Editing an antibody against a DUF2171 protein

The chemical problem at this site was to cover exposed hydrophobic side chains while also satisfying the charges and backbone groups scattered among them. The target was a DUF2171 domain-containing protein from Methylovorus, and the binder was an antibody Fv. All structures and binding effects described here were computed predictions, not experimental findings.

Target sequence: MSVSHAILPGMPVLSAQNTKVGTVDGLEGTNLIKLTKDEQGQHHYIPKDWVASTDNAEVKLSCDEKRAVSEWLTQPN

Starting design: VH: EVQLLESGGGLVQPGGSLRLSCAASGFDFSEYYMAWVRQAPGKGLEWVSRIYGLRNLTHYADSVKGRFTISRDNSKNTLYLQMNSLRAEDTAVYYCAGASLVEDDDGWLWVEEYYQHWGQGTLVTVSS VL: DIQMTQSPSSLSASVGDRVTITCRASQSIYDYLAWYQQKPGKAPKLLIYKASTLQTGVPSRFSGSGSGTEFSLTISGLQPDDFATYYCQQYQGSPVTFGQGTKVEIK

Structure prediction before any mutation:
């Protein structure tokens, strides 16, 4: 299996327009990507199915940054 | 078959430096996370650092951040831990360990960081 | 960091006994838990991953259970080879963390 399909801690997470949404902290349960803490020390969680690709050691989302920030979770579930 | 062999441990004074090596065989950089885990004499296990393959993704325990550097040489299939500014509390057996990537139901690869493979360990003693 | 607390710290048992070691996480780790056995002077050996899945080559007298925050390792019919220290380890969060260990000694 190629590492181009890997979602790893430390990878930047980018919107569809290549703006930074966060950094991967890991998989939370089976369906959420946990992002590293933001400036307020808060983790955010995004659906795994938002991922479009992982080329170039970057997690590229299918949605724009505005949607990602408006819909991301502040706790699992 | 993955085999791991650590070397480079020894006695060093506080503030000194030491470089540990871990020779690996049966190992594909695209399939394994490599880590250093240490154990102080008579104590439990403590994760120190991890590195993933060719992407140079590294992570460190807070207790060693800024002092230790994990690296690997793909041509030699060897993992390293450069330890600088050593302190008495760094005294431990240092293990090299490996974890594989796991594919989820959607075809994405993740680290499930439990260690199937361990070296024999190398003792680092930091004595003032 | 996710704290892992093992109980008991040590226990004495006889060959043939059933022993249970518990491990508690400070927050849910789902089933992302591993158990290791370590003998003096040796590297840890993986026994169980994903809370209850036996690693290849591990005797079936070892079993794991639990999810969320509470987990157990059970040895049914303790053998001389099983006198060792056991560690749990979570791998849900970064960094991975270990319990403090449980020493199983001969009575």
């Amino acid at each position: 299996m190629s590492v181009s399909h890997a979602i790893l801690p430390g990878m930047p997470v980018l919107s569809a327009q290549n703006t930074k949404v966060g950094t991967v902290d890991g998989l939370e349960g089976t369906n959420l990507i946990k992002l590293t803490k933001d400036e307020q020390g808060q983790h955010h969680y995004i659906p795994k199915d938002w991922v479009a690709s992982t080329d170039n050691a970057e997690v590229k989302l299918s949605c724009d940054e505005k949607r990602a920030v408006s819909e991301w979770l502040t706790q699992p579930n | 078959e993955v085999q791991l062999l650590e070397s480079g441990g020894g006695l060093v004074q506080p503030g000194g430096s030491l470089r540990l090596s871990c020779a690996a065989s049966g190992f594909d950089f695209s399939e394994y996370y490599m880590a250093w885990v240490r154990q102080a004499p008579g104590k439990g296990l403590e994760w120190v650092s991890r590195i993933y393959g060719l992407r140079n993704l590294t992570h460190y325990a807070d207790s060693v951040k800024g002092r230790f550097t994990i690296s690997r040489d793909n041509s030699k299939n060897t993992l390293y831990l450069q330890m600088n500014s050593l302190r008495a509390e760094d005294t431990a057996v240092y293990y090299c360990a490996g974890a594989s990537l796991v594919e989820d139901d959607d075809g994405w690869l993740w680290v499930e960081e439990y260690y199937q493979h361990w070296g024999q360990g190398t003792l680092v003693t930091v004595s003032s | 960091d996710i704290q892992m607390t093992q109980s008991p710290s040590s226990l004495s048992a006889s060959v043939g006994d059933r022993v249970t070691i518990t491990c508690r996480a400070s927050q849910s780790i789902y089933d992302y838990l591993a158990w290791y056995q370590q003998k003096p002077g040796k590297a840890p050996k993986l026994l169980i991953y994903k809370a209850s899945t036996l690693q290849t080559g591990v005797p079936s007298r070892f079993s794991g259970s639990g999810s969320g925050t509470e987990f157990s390792l059970t040895i049914s019919g303790l053998q001389p080879d099983d006198f060792a220290t056991y560690y749990c380890q979570q791998y849900q969060g970064s960094p991975v963390t270990f319990g403090q260990g449980t020493k199983v000694e001969i009575k």

HC and LC mark the antibody's heavy and light chains, each numbered sequentially. At the start, the third HC loop laid HC W108, L109 and W110 around target H5 to I7, while HC D104 and D106 paired with target K48. The second HC loop covered target L8 and P9, and the LC met target L27 to G29. Each variant was made from the best design so far, called the parent, and compared with it.

1. HC L109Y + LC Y30F ranked far lower than the parent. HC L109 had rested against target M1, H5 and A6, and LC Y30 had hydrogen-bonded to target E28. The variant could not be placed reliably on the target. Extra bulk at the first position or the missing hydroxyl at the second may have been responsible.

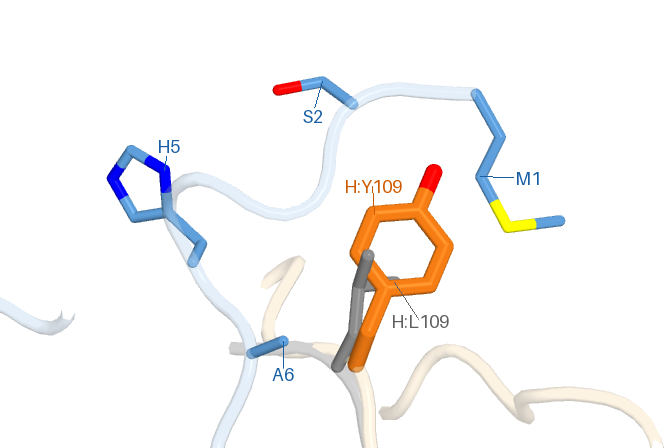
HC L109Y is shown near target M1, H5 and A6, with the old side chain gray, the new one orange and target residues blue. Dashes in these pictures mark polar contacts in a single prediction; the text follows the consensus of the predictions, so the two can differ.

2. HC L109I was predicted to impair binding. Besides its side-chain packing, the leucine had made backbone hydrogen bonds with target H5 and I7. Isoleucine branches closer to the backbone and may have fitted this stretch less well, although there was no dependable model of the complex to check.

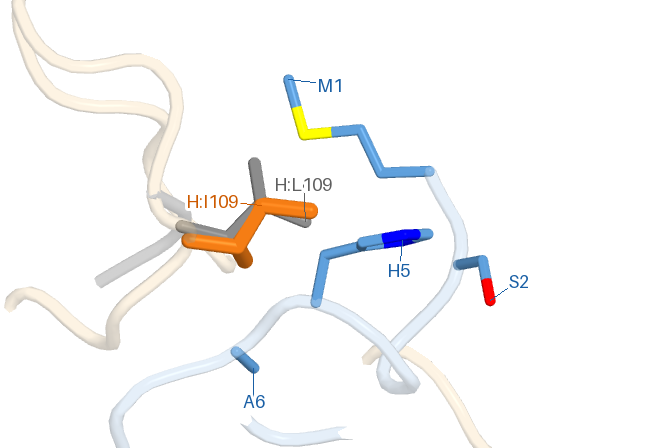
HC L109I is shown beside target M1, S2, H5 and A6.

3. HC Y52F + HC G107V was computed to be strongly unfavorable. The tyrosine had lain against target L8, while the glycine had only grazed target H5, and the new binding geometry was uncertain. Valine may have restricted a loop shape that glycine allowed, but this pair could not assign the blame.

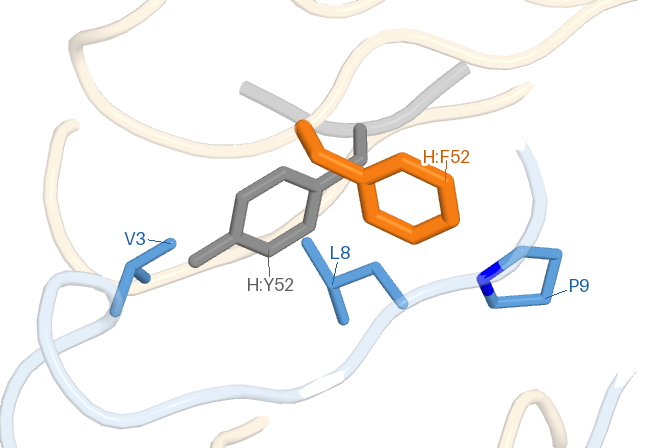
HC Y52F appears with target V3, L8 and P9.

4. LC S94N ranked far higher and became the parent. The serine, in the third LC loop, had made no consistent contact with the target. Asparagine hydrogen-bonded to both the backbone and the side chain of target D25. Its amide extends farther than a serine hydroxyl, and probably bridged a gap to polar groups that had been out of reach.

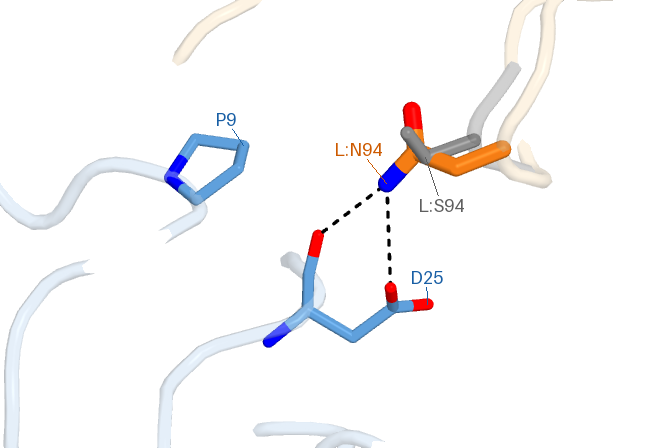
LC S94N is drawn with target P9 and D25.

5. HC Y52F + HC V111N was predicted to improve binding, and both edits were carried forward. Phenylalanine kept the contact with target L8 and added P9. Asparagine also settled against target P9, where valine had only brushed L8 and P9. Better coverage of the proline plausibly outweighed the loss of hydrogen bonds from HC R55 to the target V3 backbone and from LC N94 to the target D25 side chain. Neither edit could be credited alone.

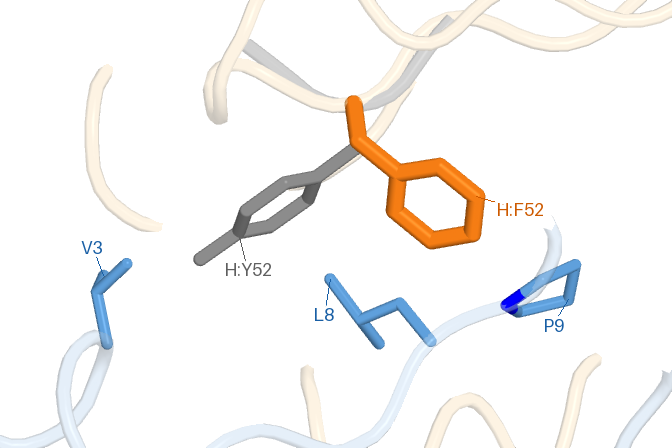
Target V3, L8 and P9 are shown around HC Y52F.

6. With HC L57Q + HC W108R, the design ranked much lower. HC L57 had touched target L8 and G10, and HC W108 had spread across target H5, I7, K48, V51 and T54. No trustworthy arrangement emerged for the variant. Both edits replaced hydrophobic surface with polar groups, and a positive charge near target K48 may have been an added burden.

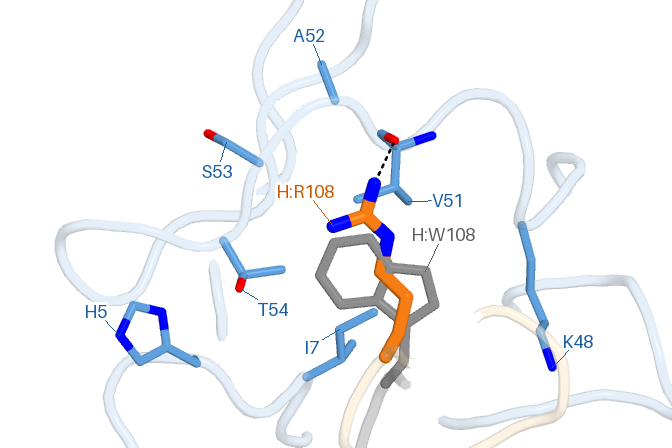
HC W108R is shown among target H5, I7, K48, V51 and T54.

7. HC D106M + LC Y32R was computed to be favorable and became the next parent. Methionine exchanged a salt bridge with target K48 for packing against K48 and D49, while neighboring HC D105 took up a salt bridge to that lysine. Arginine preserved the tyrosine's hydrogen bond to the target G29 backbone and added contact with L27. Meanwhile, HC W108 and W110 lost contact with target K48, and LC Q92 lost a bond to the target G29 backbone. Together the edits seemed to add packing without sacrificing charge pairing.

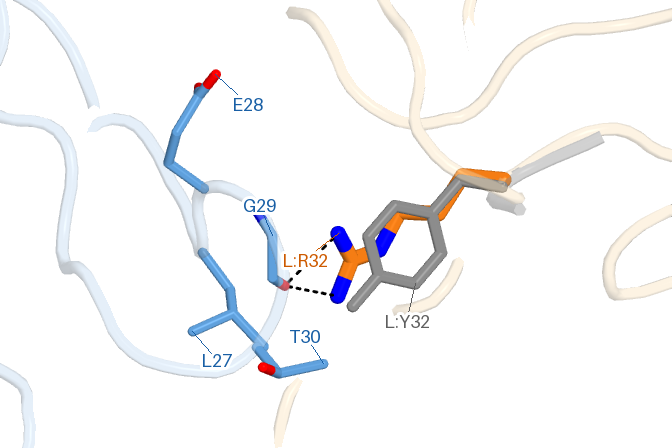
LC Y32R is shown alongside target L27, E28, G29 and T30.

8. HC W108F + HC N111D ranked lower. The smaller ring still met target I7, V51 and T54 but no longer reached H5 or S53, and HC L109 also lost its packing against target H5. Aspartate touched target L8 as well as P9, while HC F52 traded target P9 for V3. Reduced aromatic coverage was a likely cost, though a charge beside nonpolar residues could also have contributed.

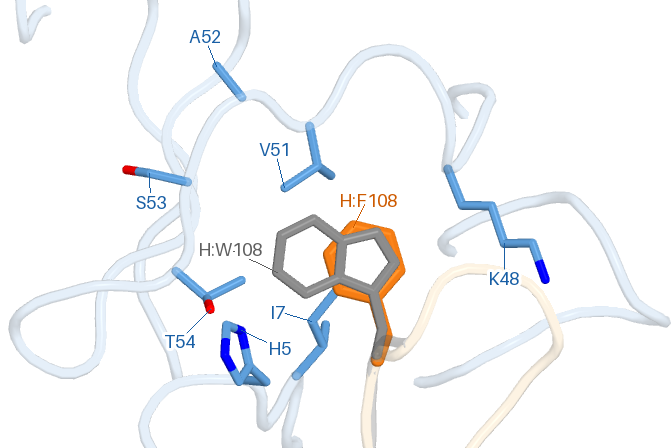
HC W108F appears with target H5, I7, V51, S53 and T54.

9. HC L57W left predicted binding about the same, so the parent was retained. Leucine had only skimmed target L8 through M11, whereas tryptophan lay against L8, M11 and A57. However, HC R55 lost its own contact with target A57, so the larger ring may partly have replaced packing that already existed.

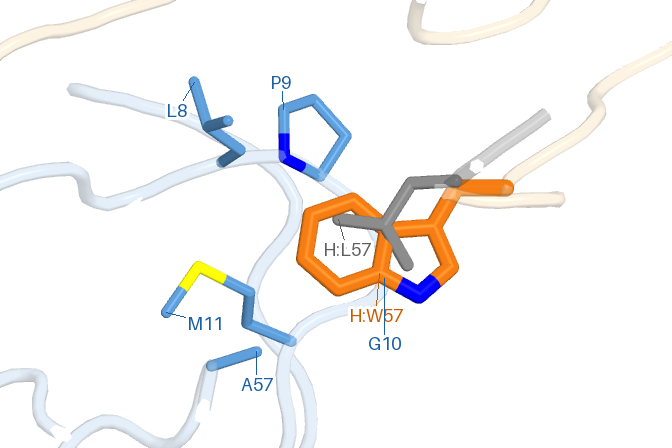
HC L57W is drawn near target L8 through M11 and A57.

10. HC L101I + LC N94L was predicted to impair binding severely, and the binder's position was left unresolved. HC L101 had made only glancing contact with target M1, V3, A6 and L8. LC N94 had bonded to the target D25 backbone, which a leucine side chain cannot do. That loss was a plausible cause, but could not be separated from the HC edit.

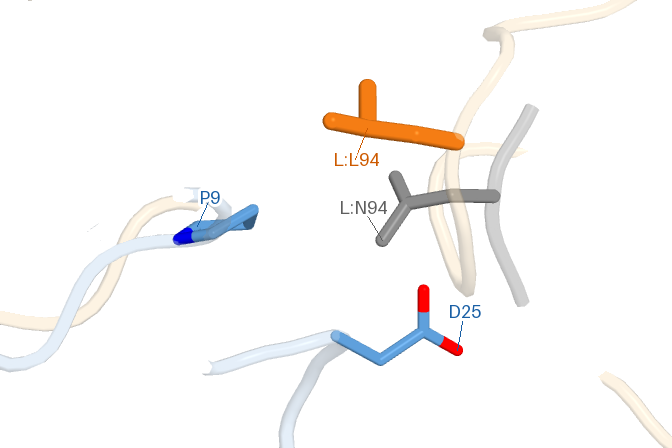
LC N94L is shown next to target P9 and D25.

11. HC L101Q + HC L109I ranked far below the parent. Glutamine retained only a faint contact with target M1, isoleucine kept the leucine's packing partners and backbone bonds, and HC Y33 gained contact with target L8. These contacts did not explain the drop, although HC L109I had also been unfavorable alone in an earlier parent.

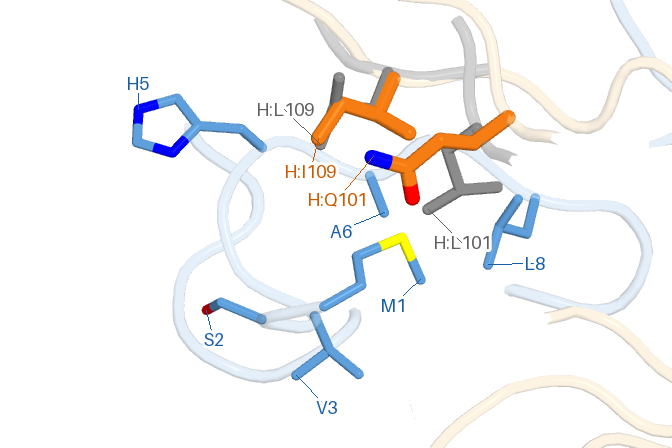
HC L101Q + HC L109I is shown with target M1, V3, H5, A6 and L8.

12. The single edit HC G107T was computed to be highly unfavorable. Threonine, like glycine, scarcely reached target H5, and the changes lay elsewhere. HC F52 shifted from target P9 to V3, HC H59 lost its hydrogen bond to the target P9 backbone, and HC M106 left target K48. This suggested that glycine supported a loop shape on which other contacts depended.

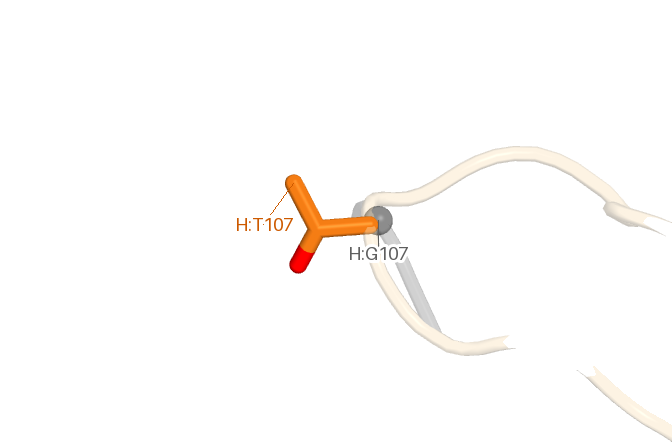
HC G107T is shown with no target residue near enough to draw.

13. HC D105W ranked much lower. The aspartate had formed a salt bridge with target K48, whereas tryptophan found no stable partner. HC M106 also came away from target K48 and D49. Although HC W110 regained contact with the lysine, that apparently could not replace the lost charge pairing and packing.

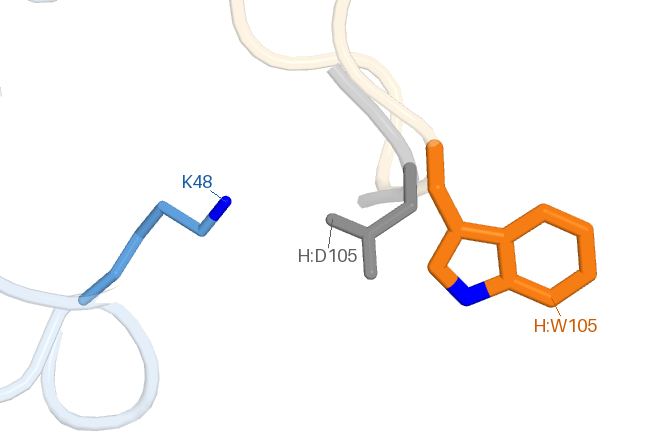
HC D105W is drawn with target K48.

14. For HC F52W + HC L101G, the prediction was greatly impaired binding. Tryptophan covered target V3 and L8 instead of L8 and P9, and glycine gave up the leucine's light contacts. HC H59 lost its bond to target P9 and HC L109 its packing against target H5, though HC Y33 gained target L8. An oversized ring, a less well supported loop, or both could have caused this.

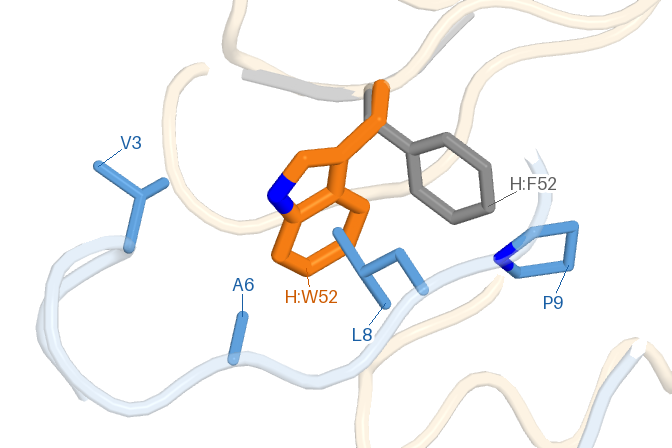
HC F52W appears beside target V3, A6, L8 and P9.

15. HC F52Y + HC G107Q ranked lower. Tyrosine kept the contacts with target L8 and P9, glutamine remained at the fringe of target H5, and LC N94 even regained its bond to the target D25 side chain. The contacts offered no explanation, but the result fitted a preference for glycine at HC 107, since the valine and threonine variants had also fallen.

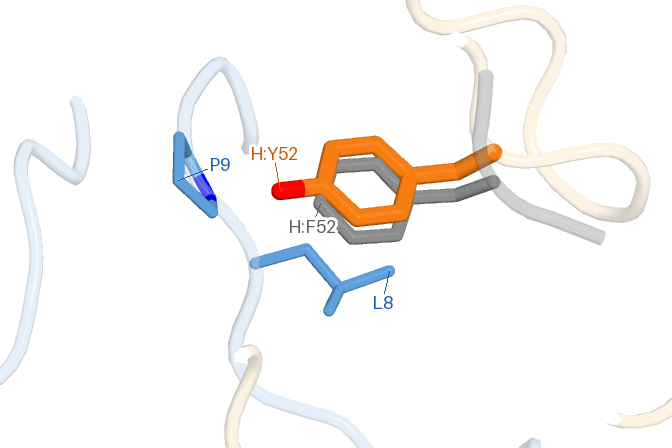
HC F52Y is shown with target L8 and P9.

16. LC Y30L was computed to be very unfavorable. Tyrosine had hydrogen-bonded to target E28 and lain across E28 and G29, while leucine hardly reached G29. LC R32 lost its packing against target L27 and LC Q92 its bond to that residue's backbone, although LC N94 recovered a bond to target D25. The tyrosine seemed both to hold the target and to position its neighbors.

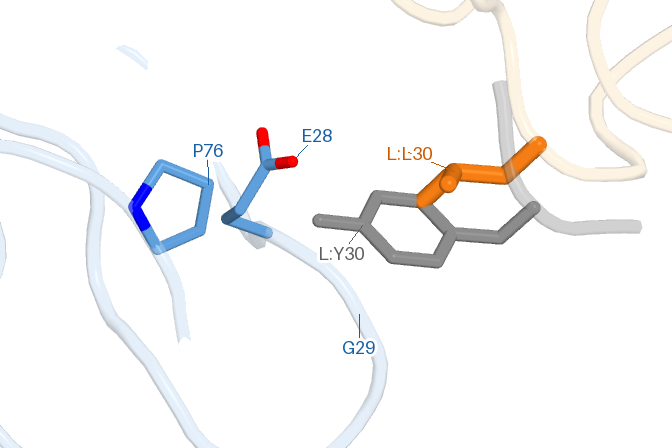
LC Y30L is drawn near target E28, G29 and P76.

17. HC R55W + HC W110E ranked far lower. The new tryptophan extended the arginine's contact with target A57 to V3, A6, L8 and M11. Glutamate kept target L27 but lost I7 and I33, and it paired with target K48 while HC D105 ceased to. HC F52 and H59 also lost interactions with target P9. The new salt bridge thus appeared merely to replace another while leaving hydrophobic surface uncovered, though neither edit was tested alone.

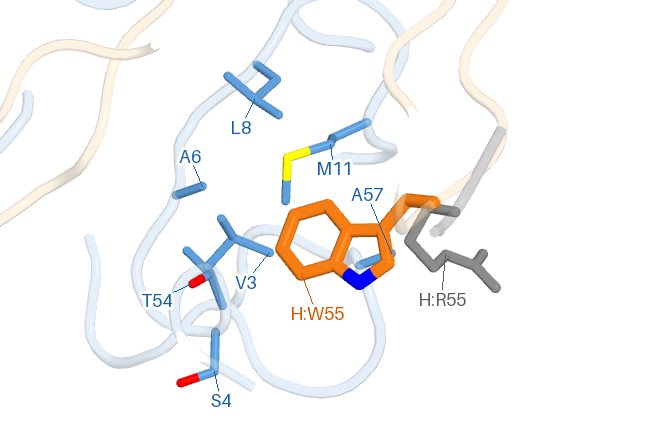
HC R55W is shown among target V3, A6, L8, M11 and A57.

The best design overall was variant 7, which carried HC Y52F + HC D106M + HC V111N + LC Y32R + LC S94N. It ranked far higher than the start, and its interface was modelled with confidence.

Final design: VH: EVQLLESGGGLVQPGGSLRLSCAASGFDFSEYYMAWVRQAPGKGLEWVSRIFGLRNLTHYADSVKGRFTISRDNSKNTLYLQMNSLRAEDTAVYYCAGASLVEDDMGWLWNEEYYQHWGQGTLVTVSS VL: DIQMTQSPSSLSASVGDRVTITCRASQSIYDRLAWYQQKPGKAPKLLIYKASTLQTGVPSRFSGSGSGTEFSLTISGLQPDDFATYYCQQYQGNPVTFGQGTKVEIK

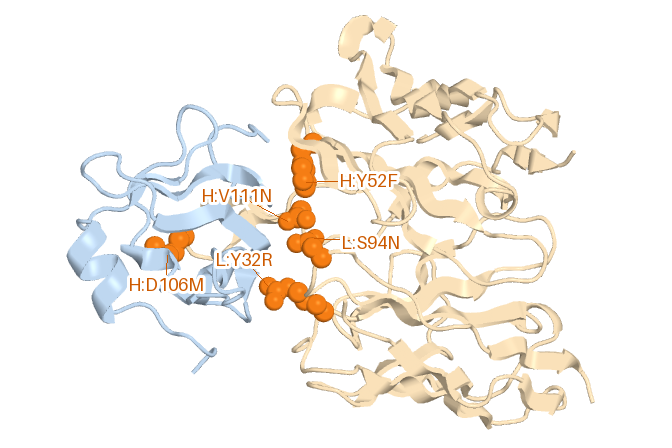
The final complex is shown with the target pale blue, the binder pale orange and side chains that differ from the start as orange spheres.

The predictions favored a hydrophobic center built on the third HC loop. Tryptophan at HC 108 covered target H5, I7 and V51, tryptophan at HC 110 covered target I7, L27 and I33, and leucine at HC 109 paired its backbone with the target's. Beside them, the preferred arrangement was glycine at HC 107 and acidic HC D104 and D105 facing target K48. HC F52 with HC N111 around target P9 was favored as a pair, as were the long side chains of HC M106 and LC R32.

Along the target's polar edge, the predictions favored side chains able to reach and make hydrogen bonds: LC Y30 and Q92 at target E28, and LC N94 at the target D25 backbone, the clearest single gain. They argued directly against isoleucine at HC 109, threonine at HC 107, tryptophan at HC 105 and leucine at LC 30. On the weaker evidence of paired edits, they also discouraged replacing HC L101, or putting a smaller or charged residue in place of either central tryptophan.